Designing an antibody Fv against Csx16

Our target is the CRISPR-associated protein Csx16, from Piscirickettsiaceae.

Here is its sequence: MSTLLVTRHVGTIDWLERQGFRVEKVLQHLDIDSVLTGDKVVGNLPIQLAAEVCEKGGRYFHLEVAVPFEYRGKELSAELLDEFNAQISEFKITRVVDGA

And here is our starting Fv, numbered sequentially along each chain: VH: EVQLQESGPGLAKPSQTLSLTCSVTGSLTSSSILNWIRKFPGNKLEYMGYINYYDFTFYNPSLKSQISITRDTSKNHYYLQLNSVTTEDTATYYCARSVTRTGVFDVWGTGTTVTVSS VL: DIVLTQSPASLPVSLGQRATISCRASKSLLISSKNYLHWYQQKPGQPPKPLIYLASNLESGVPARFSGSGSGTDFTLNIHPVEEEDAATYYCQHSYDYPYTFGGGTKLEIK

Here is the predicted structure of the unmutated complex.
């Protein structure tokens, strides 16, 4: 059981630890085959990939933040994430299946 | 509005498992963390660990993997378990809410004293 | 672990005078313009009460005679004028990273 952070922003680790998330691995891209039941995945995954995390018995946590235009593409510190009112929410994402 | 209250056995013997409960009145939010802190007879405070809104935990390495923090959301109760206690675990135990943006403990329980002796 | 060293351990002071309590950290507590150090008051039989957060911000309901200052590794709690109800033990605490730690405490006594 591991906590995986999927991000391209190296500055989010400090912010997440203040929220009480103990990040064990930091990845730029998630290898879905490496996700185990009970794993906790934090990031901004495409919805299909987040659904696959949930299908494998993982828990998905989405980092929500409205980044102002002048900061687009820039590194975000923990202080900036607080200023932008960043939030973490857990989602249970399920693909609707035909005839289920 | 949020109130915290610890309860525990008062007395324990060496090698026993110490079990404490923090009862919460009101609601903790996802921007809060529930922490355990203890105060030794010499007035030193030790941070023990936390459990957050999503059940992530942290345990102070100084506690040698003796510690477990859990909760029961249906009862709004938080639990501290400390295994294989010694007389050095004699302390007043507090639960406290911390504010995630600052890390300050803004709400404390009243504390429960545990004496570990033969 | 970050060590917080408080001085003095015991502080006798006369009513109406200034009390000055020091907290020194073993590493800088400054991150992006904020100092992650907090001050608490604890009276016998009571839990700690937050006084000051982020080095210098008064908690709601705390009298203006309490103030905090300092940055990086050196922090100060000032009480002026000292009143009878200020007899207590004072602690600093950092939230720079986990585990959080506390200073050893300063016992303020009214003479």
């Amino acid at each position: 059981m591991s906590t995986l952070l999927v991000t391209r922003h190296v500055g989010t680790i400090d912010w997440l630890e203040r929220q009480g998330f103990r990040v064990e691995k930091v990845l730029q891209h998630l290898d879905i085959d490496s996700v185990l039941t009970g794993d906790k995945v934090v990031g901004n995954l495409p919805i299909q990939l987040a659904a696959e995390v949930c299908e494998k018995g993982g828990r998905y946590f989405h980092l929500e933040v409205a980044v102002p235009f002048e900061y687009r593409g820039k590194e975000l510190s923990a202080e900036l994430l607080d200023e932008f009112n960043a939030q973490i929410s857990e989602f249970k994402i399920t693909r609707v299946v035909d005839g289920a | 509005e949020v109130q915290l209250q610890e309860s525990g056995p008062g007395l324990a013997k060496p090698s026993q498992t110490l079990s404490l409960t923090c009862s919460v009145t009101g609601s903790l939010t996802s921007s809060s963390i529930l922490n355990w802190i203890r105060k030794f007879p010499g007035n030193k405070l030790e941070y023990m660990g936390y459990i957050n809104y999503y059940d992530f935990t942290f345990y102070n390495p100084s506690l040698k993997s003796q510690i477990s923090i859990t909760r029961d959301t249906s009862k709004n109760h938080y639990y501290l378990q400390l295994n294989s206690v010694t007389t050095e675990d004699t302390a007043t135990y507090y639960c406290a809410r911390s504010v995630t943006r600052t890390g300050v403990f803004d709400v404390w329980g009243t504390g429960t004293t545990v004496t570990v002796s033969s | 672990d970050i060590v917080l060293t408080q001085s003095p351990a015991s502080l006798p002071v006369s009513l109406g005078q200034r009390a000055t309590i020091s907290c020194r950290a073993s590493k800088s507590l400054l991150i992006s313009s904020k100092n992650y150090l907090h001050w608490y008051q604890q009276k016998p039989g009571q839990p700690p009460k937050p006084l000051i957060y982020l080095a210098s911000n008064l908690e709601s309901g705390v009298p203006a005679r309490f103030s905090g200052s300092g940055s990086g590794t050196d922090f100060t709690l000032n009480i002026h004028p000292v009143e009878e109800e200020d007899a207590a033990t004072y602690y600093c605490q950092h939230s720079y990273d986990y585990p959080y730690t506390f200073g050893g405490g300063t016992k303020l006594e009214i003479k």

Every structure and binding outcome here is computed rather than measured.

We begin with two edits, heavy F56W and light I31F. Heavy Phe56 rests against the target's Thr3, Phe21, Lys40 and Phe61, while light Ile31 only grazes target Arg18. Engineered into the starting design, the pair tightens predicted binding and gives us the current lead. The tryptophan adds target Arg22 and Val42, and the new phenylalanine settles against the target's helical residues Arg18, Ala78, Glu79 and Asp82. Covering more surface probably helps, though this variant cannot tell us which edit is responsible.

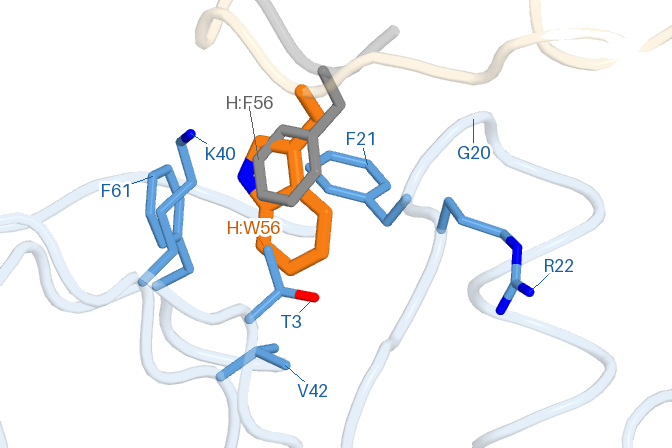
Heavy F56W, with the old side chain gray, the new one orange, and target residues including Phe21, Val42 and Phe61 blue. Dashes in these pictures mark polar contacts in a single prediction; some don't hold up in repeat predictions, and the text doesn't count them.

Next come heavy D55T and light F31E. Heavy Asp55, in CDR-H2, forms a salt bridge with target Arg59 and a backbone hydrogen bond to target Lys40; light Phe31, in CDR-L1, covers the helical patch. Their predicted effect on binding, judged against the current lead, is a large reduction. Threonine loses both bonds, and glutamate lands near the target's like-charged Asp14. Either edit could account for the damage.

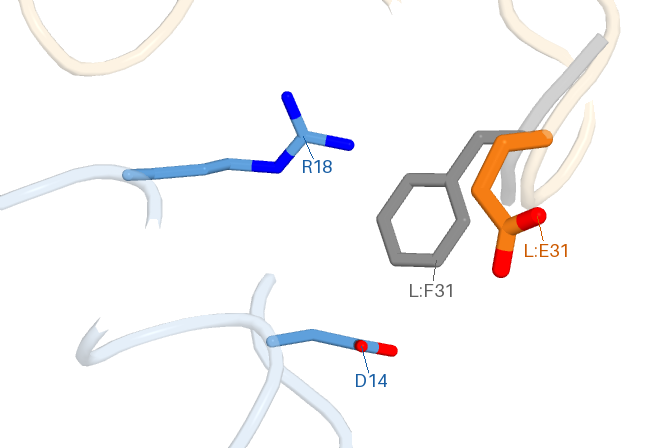
Light F31E near target Asp14 and Arg18, with the old binder laid onto the new pose.

Now take light Y96K, in CDR-L3. The tyrosine lies against target Arg18 and hydrogen-bonds to it through both backbone and side chain. With lysine in place, the binder is predicted to bind about as before, and we keep the current lead. Only the backbone bond survives, which suggests that the tyrosine side chain adds little.

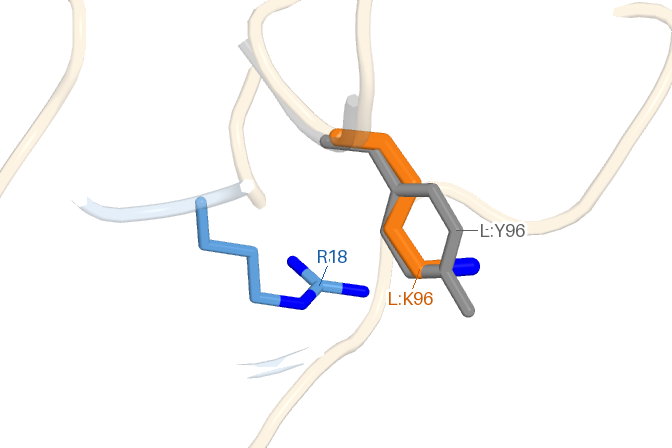
Light Y96K beside target Arg18.

Light K34V replaces a CDR-L1 lysine that just brushes target Asp82. Engineered into the current lead, it loosens predicted binding. Valine makes no lasting contact, and some heavy-chain bonds to the target disappear too. A positive charge near that acidic helix may be useful even without close contact.

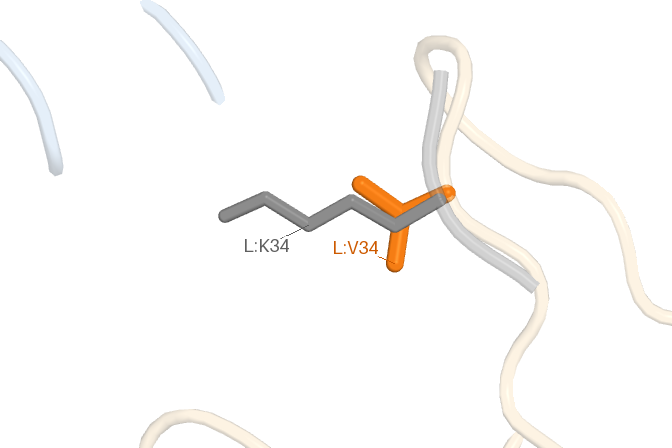
Light K34V, with the old binder laid onto the new pose and no target residue near enough to draw.

In the same loop, light S32R changes a serine at the fringe of target Glu79 and Asp82. The computed effect on binding is a large reduction. Arginine reaches Glu79 but forms no salt bridge, and light Phe31 loses its own contact there. The charge looks suitable, so the likelier trouble is bulk that disturbs the neighboring ring.

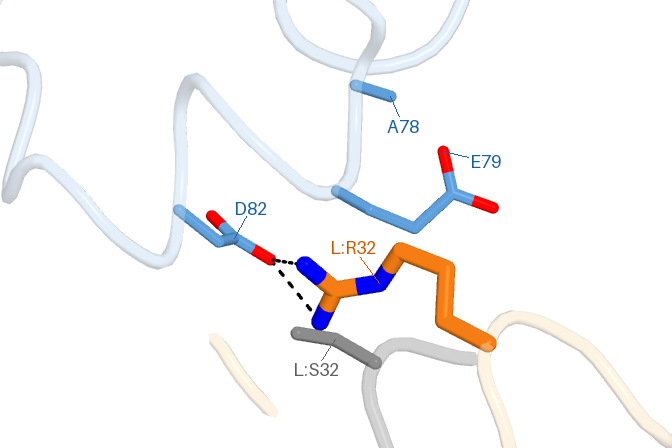
Light S32R with target Ala78, Glu79 and Asp82.

Our next variant combines heavy W56N and light F31D. The tryptophan spans the target's strand residues Thr3, Lys40, Val42 and Phe61, and the phenylalanine sits on the helical patch. With both edits made, the binder is expected to bind far more loosely. The complex cannot be modelled reliably, so we have no new contacts to read. Plausibly, two small polar residues cannot replace the surface those rings covered.

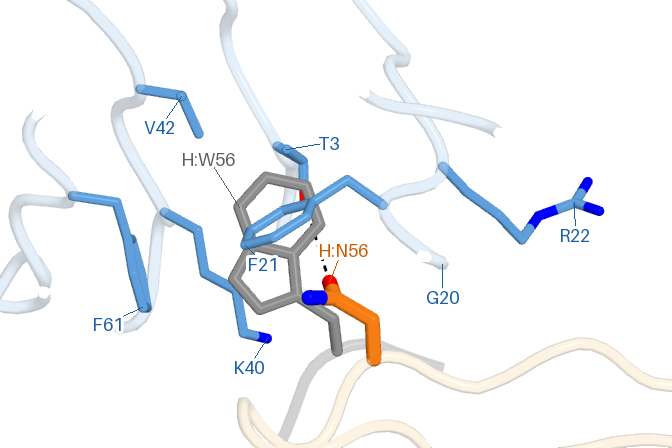
Heavy W56N among target residues including Thr3, Phe21, Val42 and Phe61.

What about heavy W56S alone? It changes that same tryptophan, which also touches the target's loop residues Phe21 and Arg22. Introduced into the current lead, it greatly loosens predicted binding. Again no dependable placement emerges, but this time a single edit is responsible, suggesting that this largely hydrophobic site needs a substantial nonpolar partner.

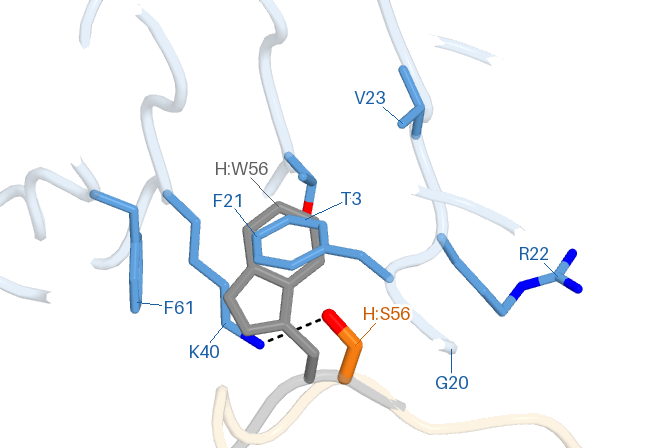
Heavy W56S among target residues including Phe21, Arg22 and Phe61.

Light F31L puts a branched aliphatic side chain where the ring meets target Arg18, Ala78, Glu79 and Asp82. The predicted effect on binding, against the current lead, is a reduction. Leucine only skims Arg18, as the original isoleucine did. Hydrophobicity alone seems insufficient; the ring's reach and flat face probably matter.

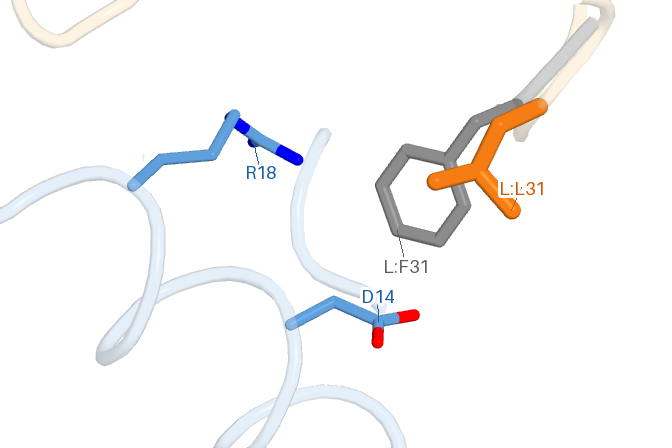
Light F31L near target Asp14 and Arg18, with the old binder laid onto the new pose.

We turn to heavy Y54E. This CDR-H2 tyrosine leans on target Phe21, Phe61 and Glu90, and its backbone bonds to target Arg59. Carrying glutamate, the binder is predicted to bind more loosely. The new residue still touches both phenylalanines and hydrogen-bonds to the backbone of Glu90, but it also sits near that residue's negative charge. Repulsion and the missing ring likely outweigh the new bond.

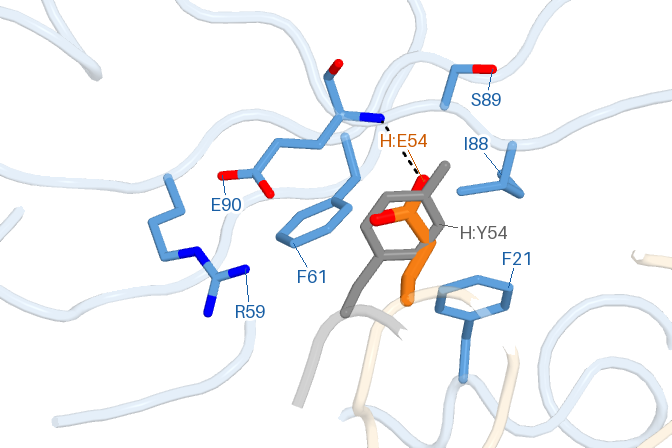
Heavy Y54E with target residues including Phe21, Phe61 and Glu90.

In CDR-H3, heavy T100Q changes a threonine that rests against target Gln19. Engineered into the current lead, it tightens predicted binding, and we carry it forward. Glutamine keeps the contact and adds a hydrogen bond to the backbone of Gln19, while light Ser32 closes in on target Asp82. The longer side chain probably bridges the gap better.

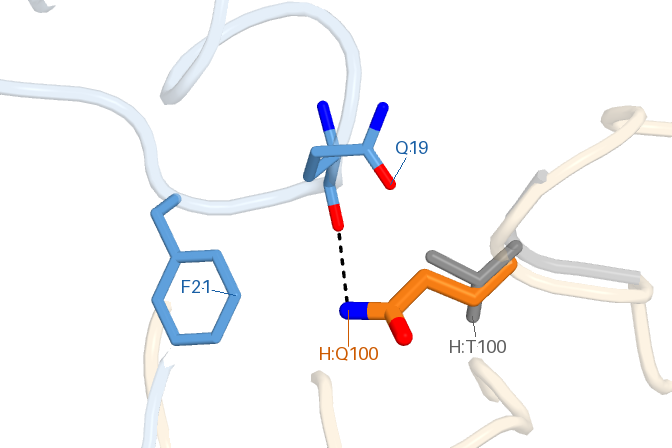
Heavy T100Q beside target Gln19 and Phe21.

Now consider heavy F58Q with heavy Q100S. The phenylalanine lies along target Arg22, and the glutamine holds target Gln19. Their computed effect on binding is a large reduction. Heavy Gln58 keeps its Arg22 contact and bonds to target Glu17, but heavy Ser100 scarcely reaches the target, and heavy Tyr50 loses hydrogen bonds. Serine may simply be too short, though we cannot separate the edits.

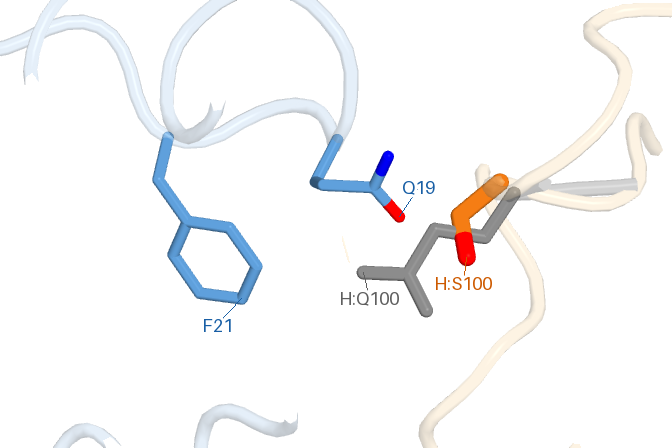
Heavy Q100S beside target Gln19 and Phe21.

Heavy Y54F removes the hydroxyl from the ring that meets target Phe21, Phe61 and Glu90. With this edit, the binder is expected to bind much as before, so the current lead keeps its tyrosine. Phenylalanine makes the same contacts, which points to the ring as the useful part.

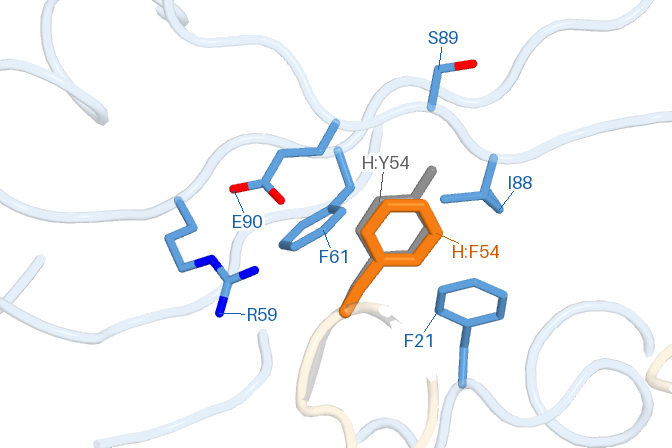
Heavy Y54F with target residues including Phe21, Phe61 and Glu90.

Heavy W56F restores the starting residue where tryptophan covers the target's strands and the loop from Phe21 to Val23. Built into the current lead, it tightens predicted binding, and we keep it. Phenylalanine gives up target Arg22 and Val23 and retains the rest, so the contacts do not explain the gain. The result does suggest that light I31F drove the improvement in our first variant.

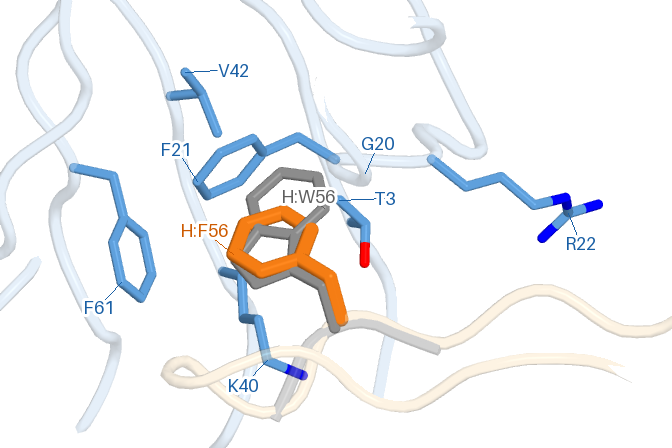
Heavy W56F among target residues including Phe21, Arg22, Val42 and Phe61.

Heavy Y50T changes a CDR-H2 tyrosine that sits against target Gly20 and hydrogen-bonds to the target backbone at Gly20, Phe21 and Arg22. The predicted effect on binding is a large reduction. Threonine keeps no consistent contact, presumably because its hydroxyl cannot reach that loop.

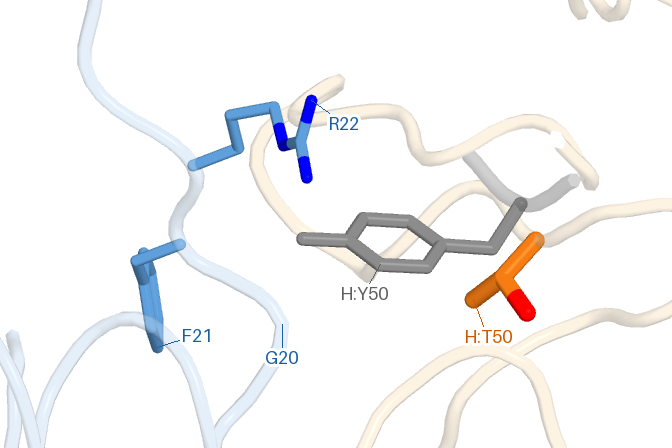
Heavy Y50T with target Gly20, Phe21 and Arg22.

Heavy F56E replaces the ring lying among target Thr3, Phe21, Lys40, Val42 and Phe61. With glutamate there, the binder is predicted to bind far more loosely. Its position on the target becomes uncertain. Despite the nearby lysine, burying a charge on this mostly nonpolar surface is probably costly.

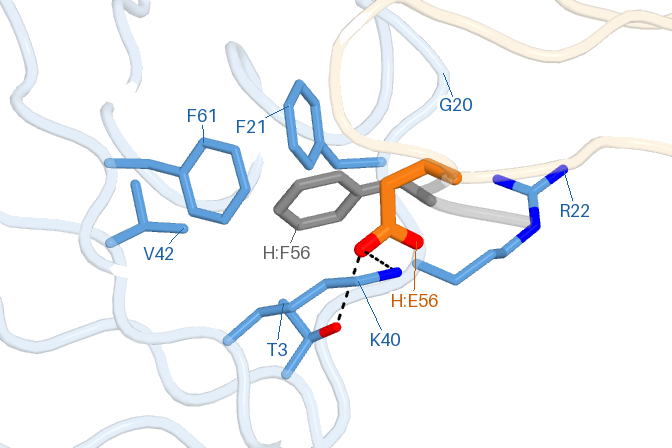
Heavy F56E among target residues including Phe21, Lys40 and Phe61.

In CDR-H1, heavy I33F changes an isoleucine in faint contact with target Gln19 and Gly20. Engineered into the current lead, it loosens predicted binding. The ring meets both residues more fully, but heavy Tyr50, Gln100 and Arg101 each lose a contact. The added bulk seems to unsettle its neighbors.

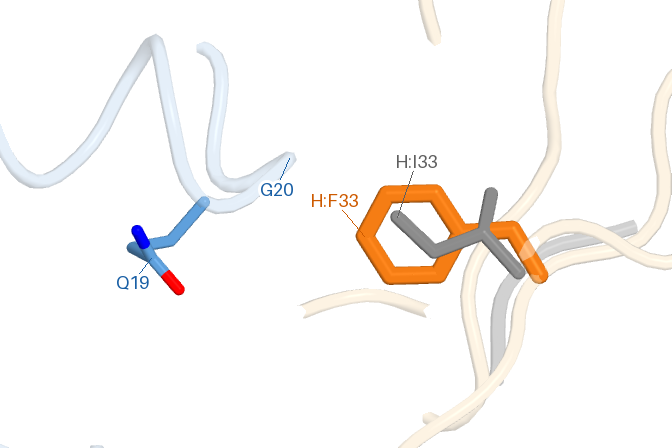
Heavy I33F beside target Gln19 and Gly20.

Our best design, then, differs from the start by light I31F and heavy T100Q, with heavy Phe56 restored. It is predicted to bind far better than the start, through a confidently modelled interface.

Here is its sequence: VH: EVQLQESGPGLAKPSQTLSLTCSVTGSLTSSSILNWIRKFPGNKLEYMGYINYYDFTFYNPSLKSQISITRDTSKNHYYLQLNSVTTEDTATYYCARSVQRTGVFDVWGTGTTVTVSS VL: DIVLTQSPASLPVSLGQRATISCRASKSLLFSSKNYLHWYQQKPGQPPKPLIYLASNLESGVPARFSGSGSGTDFTLNIHPVEEEDAATYYCQHSYDYPYTFGGGTKLEIK

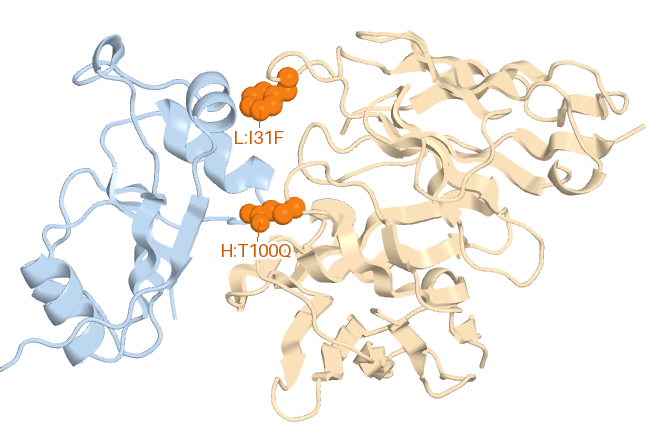
The final complex, with the target pale blue, the binder pale orange, and the side chains that differ from the start as orange spheres.

So what does Csx16 want from a binder? On its strands and neighboring Phe21, the predictions favor aromatic rings: phenylalanine ahead of tryptophan at heavy 56, and tyrosine or phenylalanine at heavy 54. Along target Gln19 to Arg22, they favor long hydrogen-bonding side chains, heavy Tyr50 and Gln100, although the glutamine's hydrogen bond is absent from the final model. On the helical patch, they favor light Phe31, with the small light Ser32 and positive light Lys34 both ending up bonded to target Asp82. Salt bridges from heavy Asp55 to target Arg59 and heavy Arg101 to target Asp82 also appear, but neither binder residue is tested alone.

The predictions disfavor small polar residues or acids in place of those rings, shortening heavy Tyr50, and extra bulk at light 32 or heavy 33, where a new contact comes with the loss of established ones.